# Reading an antibody interface on a bacterial GXWXG protein

The surface this antibody covers on its target, a bacterial GXWXG protein, consists mainly of β-strands and adjoining loops, with hydrophobic side chains lying among charged ones. The binder is an Fv, a pair of heavy and light variable domains.

Target sequence: MAIRDIAELKSLRGEELDKIFVEGSLPSHSEIQGFWRGLALPQTSKTPVPSFLEKVFILTGDILWKGKVFVKIDSEFRGVNILTRAKIPAFHFKVVEDRSRFDGNPCLVLKYSVFPNPFLVRTIRDEIRKVGDGVILGLMFFSFFDRLFIPSIYFALQKEL

Starting binder: VH: QVQLVQSGAEVKKPGASVKVSCKVSGYDFIFYIHHWVRQAPGKGLEWMGGFLSLMDYRIYAQKFQGRVTMTEDTSTDTAYMELSSLRSEDTAVYYCATTDVGKISTNFMDPWGQGTLVTVSS VL: QSVVTQPPSVSAAPGQKVTISCSGSSSNIGANGVSWYQQLPGTAPKLLIYDNNKRASGIPDRFSGSKSGTSATLGITGLQTGDEADYYCGTYDDSTYETVFGGGTKLTVL

The predicted pose of the binder on its target:
Amino acid sequence: MAIRDIAELKSLRGEELDKIFVEGSLPSHSEIQGFWRGLALPQTSKTPVPSFLEKVFILTGDILWKGKVFVKIDSEFRGVNILTRAKIPAFHFKVVEDRSRFDGNPCLVLKYSVFPNPFLVRTIRDEIRKVGDGVILGLMFFSFFDRLFIPSIYFALQKEL
Amino acid sequence: QVQLVQSGAEVKKPGASVKVSCKVSGYDFIFYIHHWVRQAPGKGLEWMGGFLSLMDYRIYAQKFQGRVTMTEDTSTDTAYMELSSLRSEDTAVYYCATTDVGKISTNFMDPWGQGTLVTVSS
Amino acid sequence: QSVVTQPPSVSAAPGQKVTISCSGSSSNIGANGVSWYQQLPGTAPKLLIYDNNKRASGIPDRFSGSKSGTSATLGITGLQTGDEADYYCGTYDDSTYETVFGGGTKLTVL
Repeated sequence: MAIRDIAELKSLRGEELDKIFVEGSLPSHSEIQGFWRGLALPQTSKTPVPSFLEKVFILTGDILWKGKVFVKIDSEFRGVNILTRAKIPAFHFKVVEDRSRFDGNPCLVLKYSVFPNPFLVRTIRDEIRKVGDGVILGLMFFSFFDRLFIPSIYFALQKEL
Repeated sequence: QVQLVQSGAEVKKPGASVKVSCKVSGYDFIFYIHHWVRQAPGKGLEWMGGFLSLMDYRIYAQKFQGRVTMTEDTSTDTAYMELSSLRSEDTAVYYCATTDVGKISTNFMDPWGQGTLVTVSS
Repeated sequence: QSVVTQPPSVSAAPGQKVTISCSGSSSNIGANGVSWYQQLPGTAPKLLIYDNNKRASGIPDRFSGSKSGTSATLGITGLQTGDEADYYCGTYDDSTYETVFGGGTKLTVL
């Protein structure tokens, strides 16, 4: 499925987003570098998290979260979130290739277990896949003890040209 | 309109240090790598290093490791390059130049500052 | 010696064409995009070409770039006396993590 604009994803439900995510492909390192505009989306249909928190996440994301920056620095792939209209960089992450905890297939993983992220942010694992030209769908997990992975909210990223 | 304005020319003695500034206007400072490139009289361009505040990322050319320090002040949108233990061969024009973090893979520097002449003589 | 090499000089008459070469290795030109800069006497370098063949804003189409393997080429057609300058190629080296400039080429328009 080829999504052209992340706005196409706003009206979809978790079941539909699940299908799009599993059909996504591994993004190349060269194509993901730079700034990507973010959009918070509904929870996966497979989340145990109560649905009223979904609305809080989406509203908060629409107001506070602007997107992510991905940068290859030397031999490492890294990134950071951009918050508010003041464009505050926060919650840095490392990017690695791994298998999805959602379906076992390849994805890029954003690991937030890096200094100096707050303790609760360090539990976050994002999995991302390409779902269209310049379009990425991501799924946020909470990770505990490197053994329990709770899938939660989707998000989308649009390449800014 | 983007502008990079560098500090004025300096004359230093061997063994001293110099700190050149590059004040930026017209873009969001933290989203750019600020490079420092020098050019000795009659010679070519020599990359010294770069700094990206967004990621707290610094890289120095091996030739200058141990003598160069690059810092940035995001409250004044100013980049700094300090070169220590100066020698006569450090006499050069020092440029700052920028790369947008979103365009790193396109591998170019635009725009450039006007240059700062640093003369090292006894 | 720069790890990326350029001829030290080239020359041609007004209206003619020239090419300036930039030779490197698999870890620099072979792996990464190439940029070209013009430096007029007494001025800062100015970007002409980026990502091998894309012209910077405001650069006329008589300036062109290409890359093949570990070599890159700047082409200039319809030479004007105002094109007399030093020209540098630049790229990134994956083995050292450094930006590398070629040694520079002086263009003389006779």

All structures and outcomes here come from computer prediction, and none has been confirmed by experiment. Residues are numbered sequentially along each chain, without an antibody numbering scheme. Binder residues are marked heavy or light, and all others belong to the target. Each round is compared with the reference, the best design up to that point.

## Round 1: What does heavy Leu54 to Ile do?

The variant is predicted to bind worse. In CDR-H2, heavy Leu54 rests against Val69, Val80 and Pro89. Isoleucine keeps these neighbours and also reaches Ile82, so the contacts alone do not explain the loss. Its branch lies closer to the backbone and may suit this hydrophobic patch less well. Leucine stays.

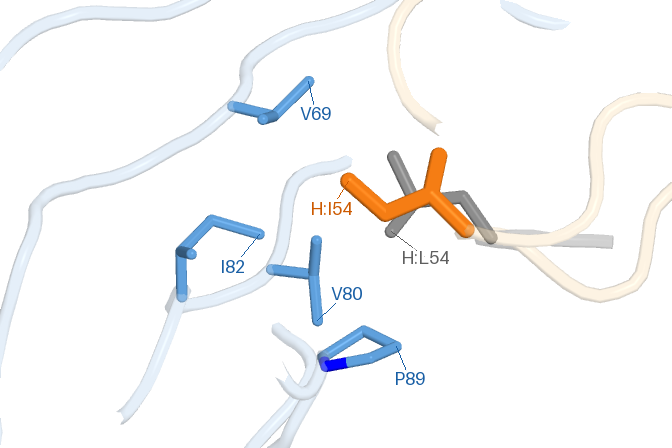
Heavy Leu54 to Ile is shown near Val69, Val80, Ile82 and Pro89, with the old side chain gray, the new one orange and target residues blue. Here and below, any dashes link polar atoms that lie close in one sampled model; the text goes by what most predictions agree on, which may be fewer bonds.

## Round 2: How does heavy Ile30 to Leu fare?

Predicted binding is far worse. Heavy Ile30, in CDR-H1, lies against the ring of Pro89, whereas the leucine variant cannot be placed reliably on the target. The two side chains match in size and are both hydrophobic, which suggests that shape matters here. The substitution is dropped.

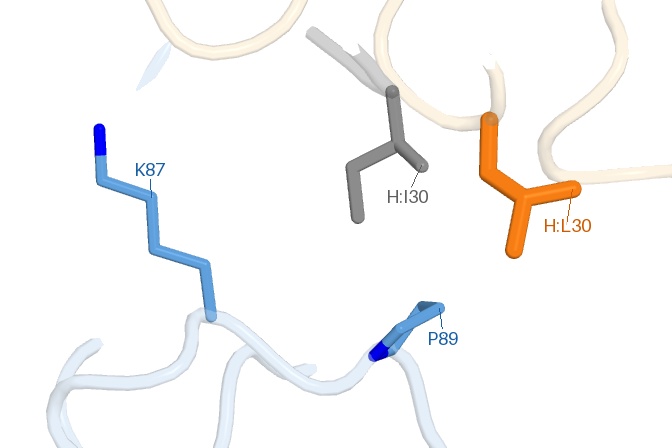
Heavy Ile30 to Leu appears beside Lys87 and Pro89.

## Round 3: What follows from light Tyr97 to Phe?

This design is predicted to bind about as well as the reference. Either ring lies against Asp74 from CDR-L3, and in the variant heavy Met55 also touches Val71. The tyrosine hydroxyl therefore seems to contribute little. With no clear gain, tyrosine is retained.

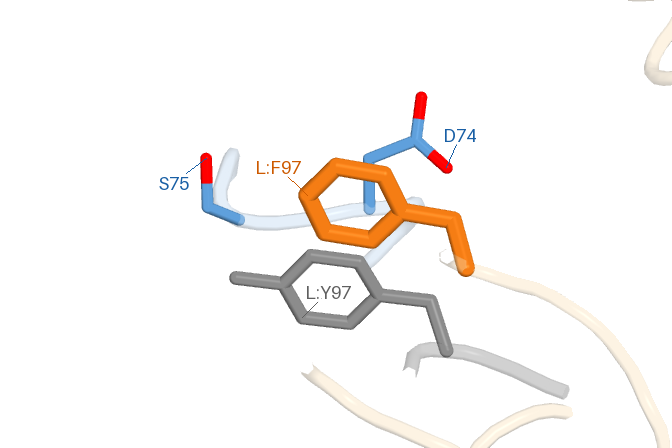
Light Tyr97 to Phe is drawn with Asp74 and Ser75.

## Round 4: What happens with heavy Asp28 to Gln and light Tyr97 to Gly?

Together they are predicted to bind far worse. In the reference, heavy Asp28 of CDR-H1 forms a salt bridge with Lys87, and light Tyr97 leans on Asp74. Glutamine removes the charge and glycine removes the ring. The resulting complex is too uncertain to show which loss matters more, and neither is kept.

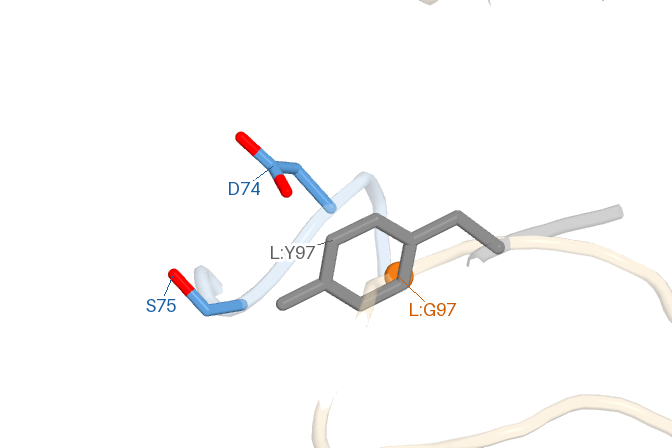
Light Tyr97 to Gly is shown next to Asp74 and Ser75.

## Round 5: How do heavy Leu54 to Pro and light Tyr97 to Asp compare?

A large drop in binding is predicted, and no dependable arrangement emerges. Proline could distort CDR-H2 where heavy Leu54 covers Val69, Val80 and Pro89. Aspartate at light 97 would bring a negative charge toward Asp74. Either could be responsible, and the reference stands.

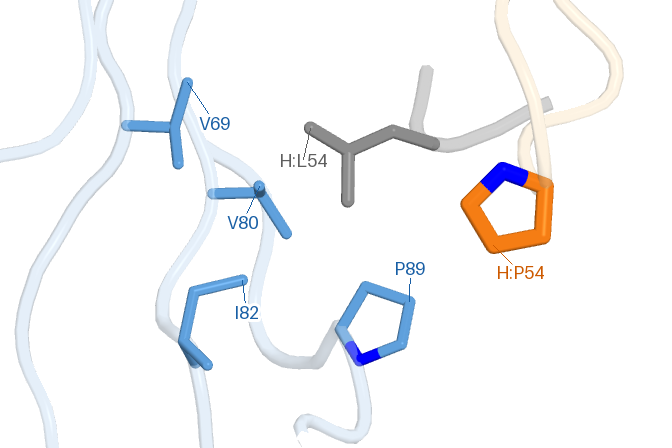
An overlay shows heavy Leu54 to Pro with Val69, Val80, Ile82 and Pro89.

## Round 6: What comes of heavy Ile30 to Tyr with light Tyr92 to Lys?

The pair is predicted to bind much worse, with its position on the target unresolved. A bulky ring may not fit where heavy Ile30 meets Pro89, consistent with the shape preference suggested in round 2. Light Tyr92 in CDR-L3 only grazes Asp74, but replacing it could disturb the loop itself. Their effects cannot be separated, and both are discarded.

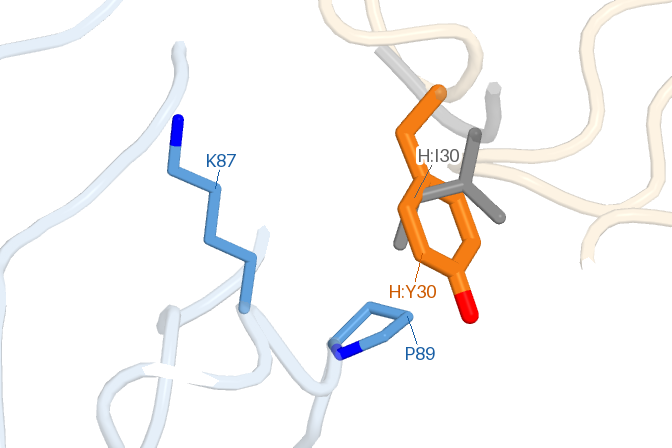
Heavy Ile30 to Tyr is drawn near Lys87 and Pro89.

## Round 7: What do heavy Val101 to Thr and heavy Ser105 to Pro do?

Binding is predicted to be far worse. Both sit in CDR-H3, where heavy Val101 nestles against Val69 and Val71 and heavy Ser105 has no consistent target partner. Threonine brings a hydroxyl to a nonpolar contact, while proline restricts the backbone. With no trustworthy model of the variant, both explanations remain open. Neither substitution goes forward.

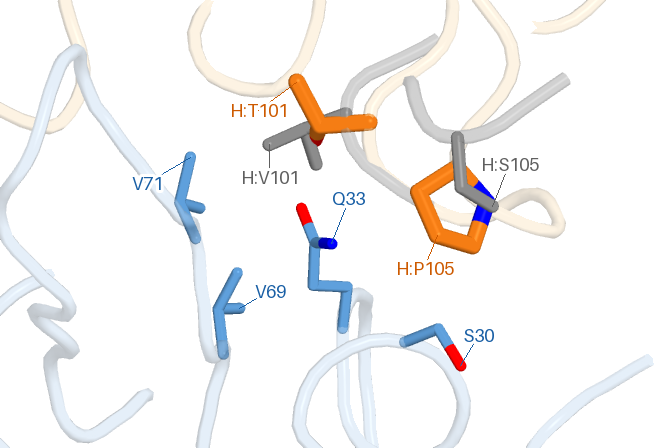
An overlay shows heavy Val101 to Thr and heavy Ser105 to Pro with Ser30, Gln33, Val69 and Val71.

## Round 8: How do heavy Met55 to Asp and heavy Gly102 to Gln fare?

The variant is predicted to bind much worse and finds no convincing placement. Heavy Met55 in CDR-H2 spreads across Ile73, Arg78, Gly79 and Val80. Short, charged aspartate would probably cover this patch poorly, even with an arginine nearby. Heavy Gly102 in CDR-H3 only brushes Gln33, Gly34 and Phe35, and the share due to glutamine is unknown. The reference is unchanged.

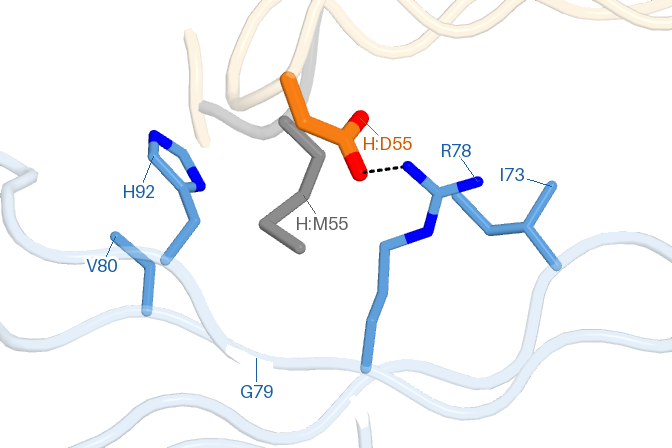
Heavy Met55 to Asp is shown among Ile73, Arg78, Gly79, Val80 and His92.

## Round 9: What is the effect of heavy Phe31 to Pro?

It is predicted to bind far worse. The ring of heavy Phe31 extends from CDR-H1 to Ile82 and Lys87, while the proline variant yields no reliable complex. Lost hydrophobic surface, a constrained backbone or both could account for this. Phenylalanine remains.

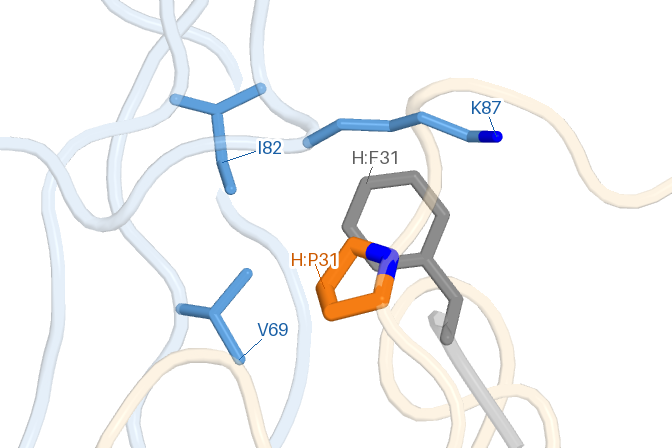
Heavy Phe31 to Pro appears with Val69, Ile82 and Lys87.

## Round 10: What happens with heavy Tyr57 to Asn and light Tyr97 to Ile?

Predicted binding falls sharply. Heavy Tyr57 in CDR-H2 lies against Ile73 and Asp74 and hydrogen-bonds to the latter, which light Tyr97 also touches. Removing both rings may leave this target loop poorly supported, although the model is too uncertain to blame either substitution. Both tyrosines stay.

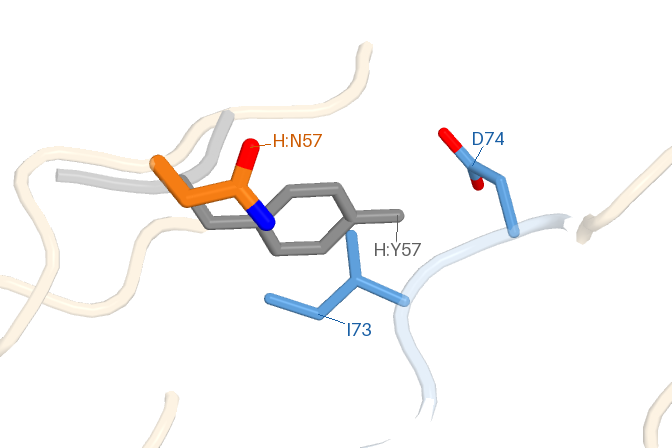
An overlay shows heavy Tyr57 to Asn beside Ile73 and Asp74.

## Round 11: What follows from heavy Phe31 to Tyr and heavy Tyr57 to Leu?

These too are predicted to bind far worse, without a credible bound structure. Tyrosine adds a hydroxyl to the ring that meets Ile82 and Lys87. Leucine at heavy 57 cannot reproduce the side-chain hydrogen bond to Asp74. Neither is tested alone, and neither is adopted.

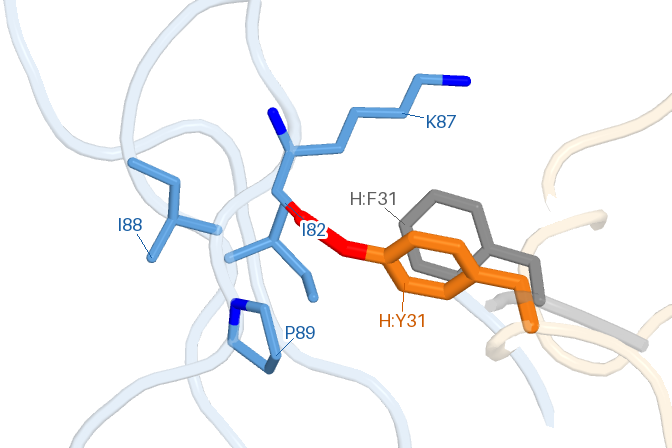
Heavy Phe31 to Tyr is drawn with Ile82, Lys87, Ile88 and Pro89.

## Round 12: What does heavy Ile104 to Gln do?

The variant is predicted to bind far better. Heavy Ile104 in CDR-H3 makes only glancing contact with Gln33 and Val71. Glutamine instead lies along Lys159 and hydrogen-bonds to it, so a longer, polar side chain seems to find a partner that isoleucine cannot use. Heavy Met55 also gains Val71 and loses Ile73. This design becomes the reference.

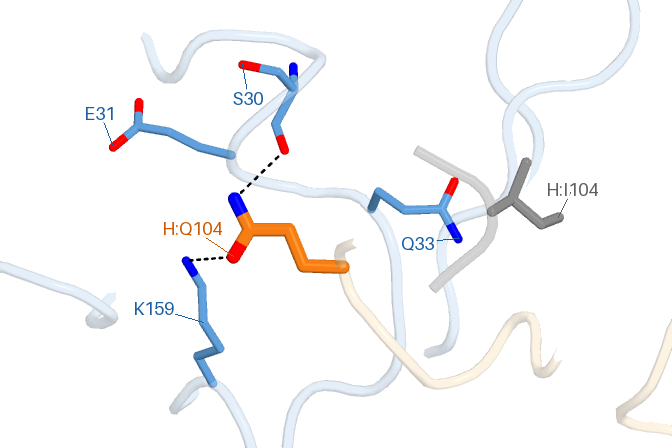
An overlay shows heavy Ile104 to Gln with Ser30, Glu31, Gln33 and Lys159.

## Round 13: How do heavy Gly102 to Arg and light Asn32 to Asp compare?

The pair is predicted to bind better. In the current reference, heavy Gly102 shares a backbone-to-backbone hydrogen bond with Phe35. Arginine preserves it and adds side-chain contact with Phe35, though its positive charge comes near that of Lys87. Heavy Phe31 loses its contact with Lys87.

In CDR-L1, light Asn32 skims Lys72, and aspartate has no lasting target contact. The added packing at Phe35 is a plausible source of the gain, but neither substitution is isolated. Both enter the reference.

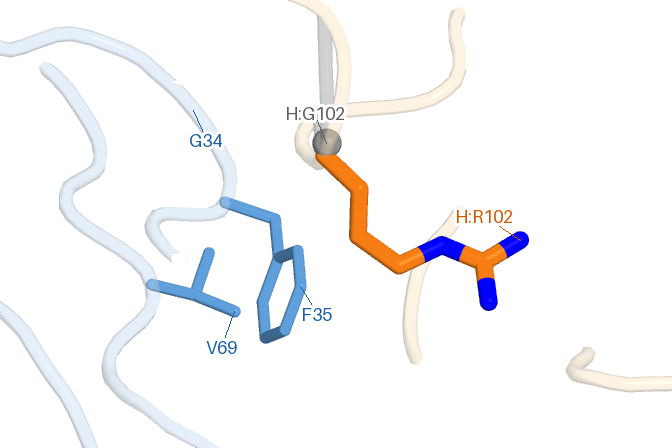
Heavy Gly102 to Arg is shown near Gly34, Phe35 and Val69.

## Round 14: What comes of heavy Val101 to Thr by itself?

It is predicted to bind far worse. Heavy Val101 now rests on Val71 and makes a backbone hydrogen bond to Gln33, whereas the threonine variant has no reliable placement. The two residues are similar in shape, so polarity is the likely problem. Threonine may likewise have contributed in round 7, although that reference differs. Valine stays.

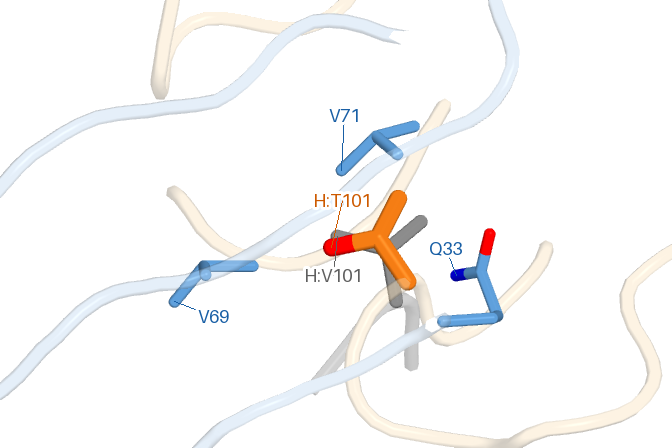
Heavy Val101 to Thr appears with Gln33, Val69 and Val71.

## What this target wants from a binder

The best design comes from round 13 and carries heavy Ile104 to Gln, heavy Gly102 to Arg and light Asn32 to Asp. It is predicted to bind far better than the starting antibody, with a confidently modelled interface.

Final binder: VH: QVQLVQSGAEVKKPGASVKVSCKVSGYDFIFYIHHWVRQAPGKGLEWMGGFLSLMDYRIYAQKFQGRVTMTEDTSTDTAYMELSSLRSEDTAVYYCATTDVRKQSTNFMDPWGQGTLVTVSS VL: QSVVTQPPSVSAAPGQKVTISCSGSSSNIGADGVSWYQQLPGTAPKLLIYDNNKRASGIPDRFSGSKSGTSATLGITGLQTGDEADYYCGTYDDSTYETVFGGGTKLTVL

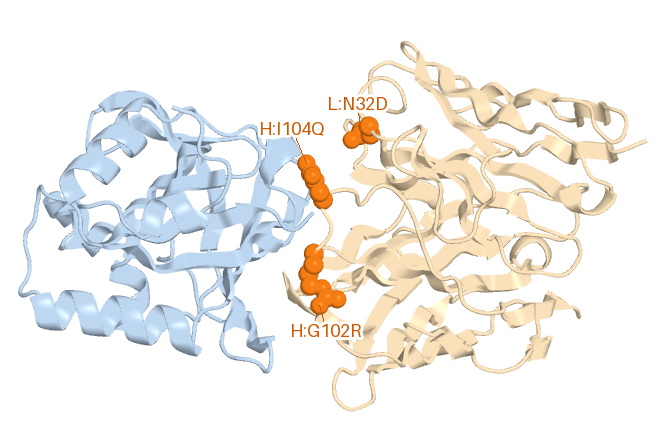
The whole final complex is shown with the target pale blue, the binder pale orange and side chains that differ from the start as orange spheres.

The predictions favor closely fitting hydrophobic residues over the target's strands: heavy Ile30 on Pro89, heavy Phe31 on Ile82, heavy Leu54 on Val80 and Pro89, and heavy Val101 on Val71. Heavy Met55 spans Val71, Ile73 and Arg78 through Val80, though it is never varied alone.

Around that core, they favor polar groups with definite partners, most clearly heavy Gln104 at Lys159. The final model also pairs heavy Tyr57 with Asp74, light Asp94 with Lys72, and the backbone of heavy Arg102 with Phe35, while heavy Thr106 touches Gln33. At light 97, beside Asp74 and Ser75, tyrosine and phenylalanine appear about equally suitable.

The predictions argue against swapping leucine and isoleucine at heavy 30 or 54, placing proline at heavy 31, or introducing a hydroxyl at heavy 101. They favor preserving the shape of the hydrophobic core and adding contacts from lightly engaged CDR-H3 positions.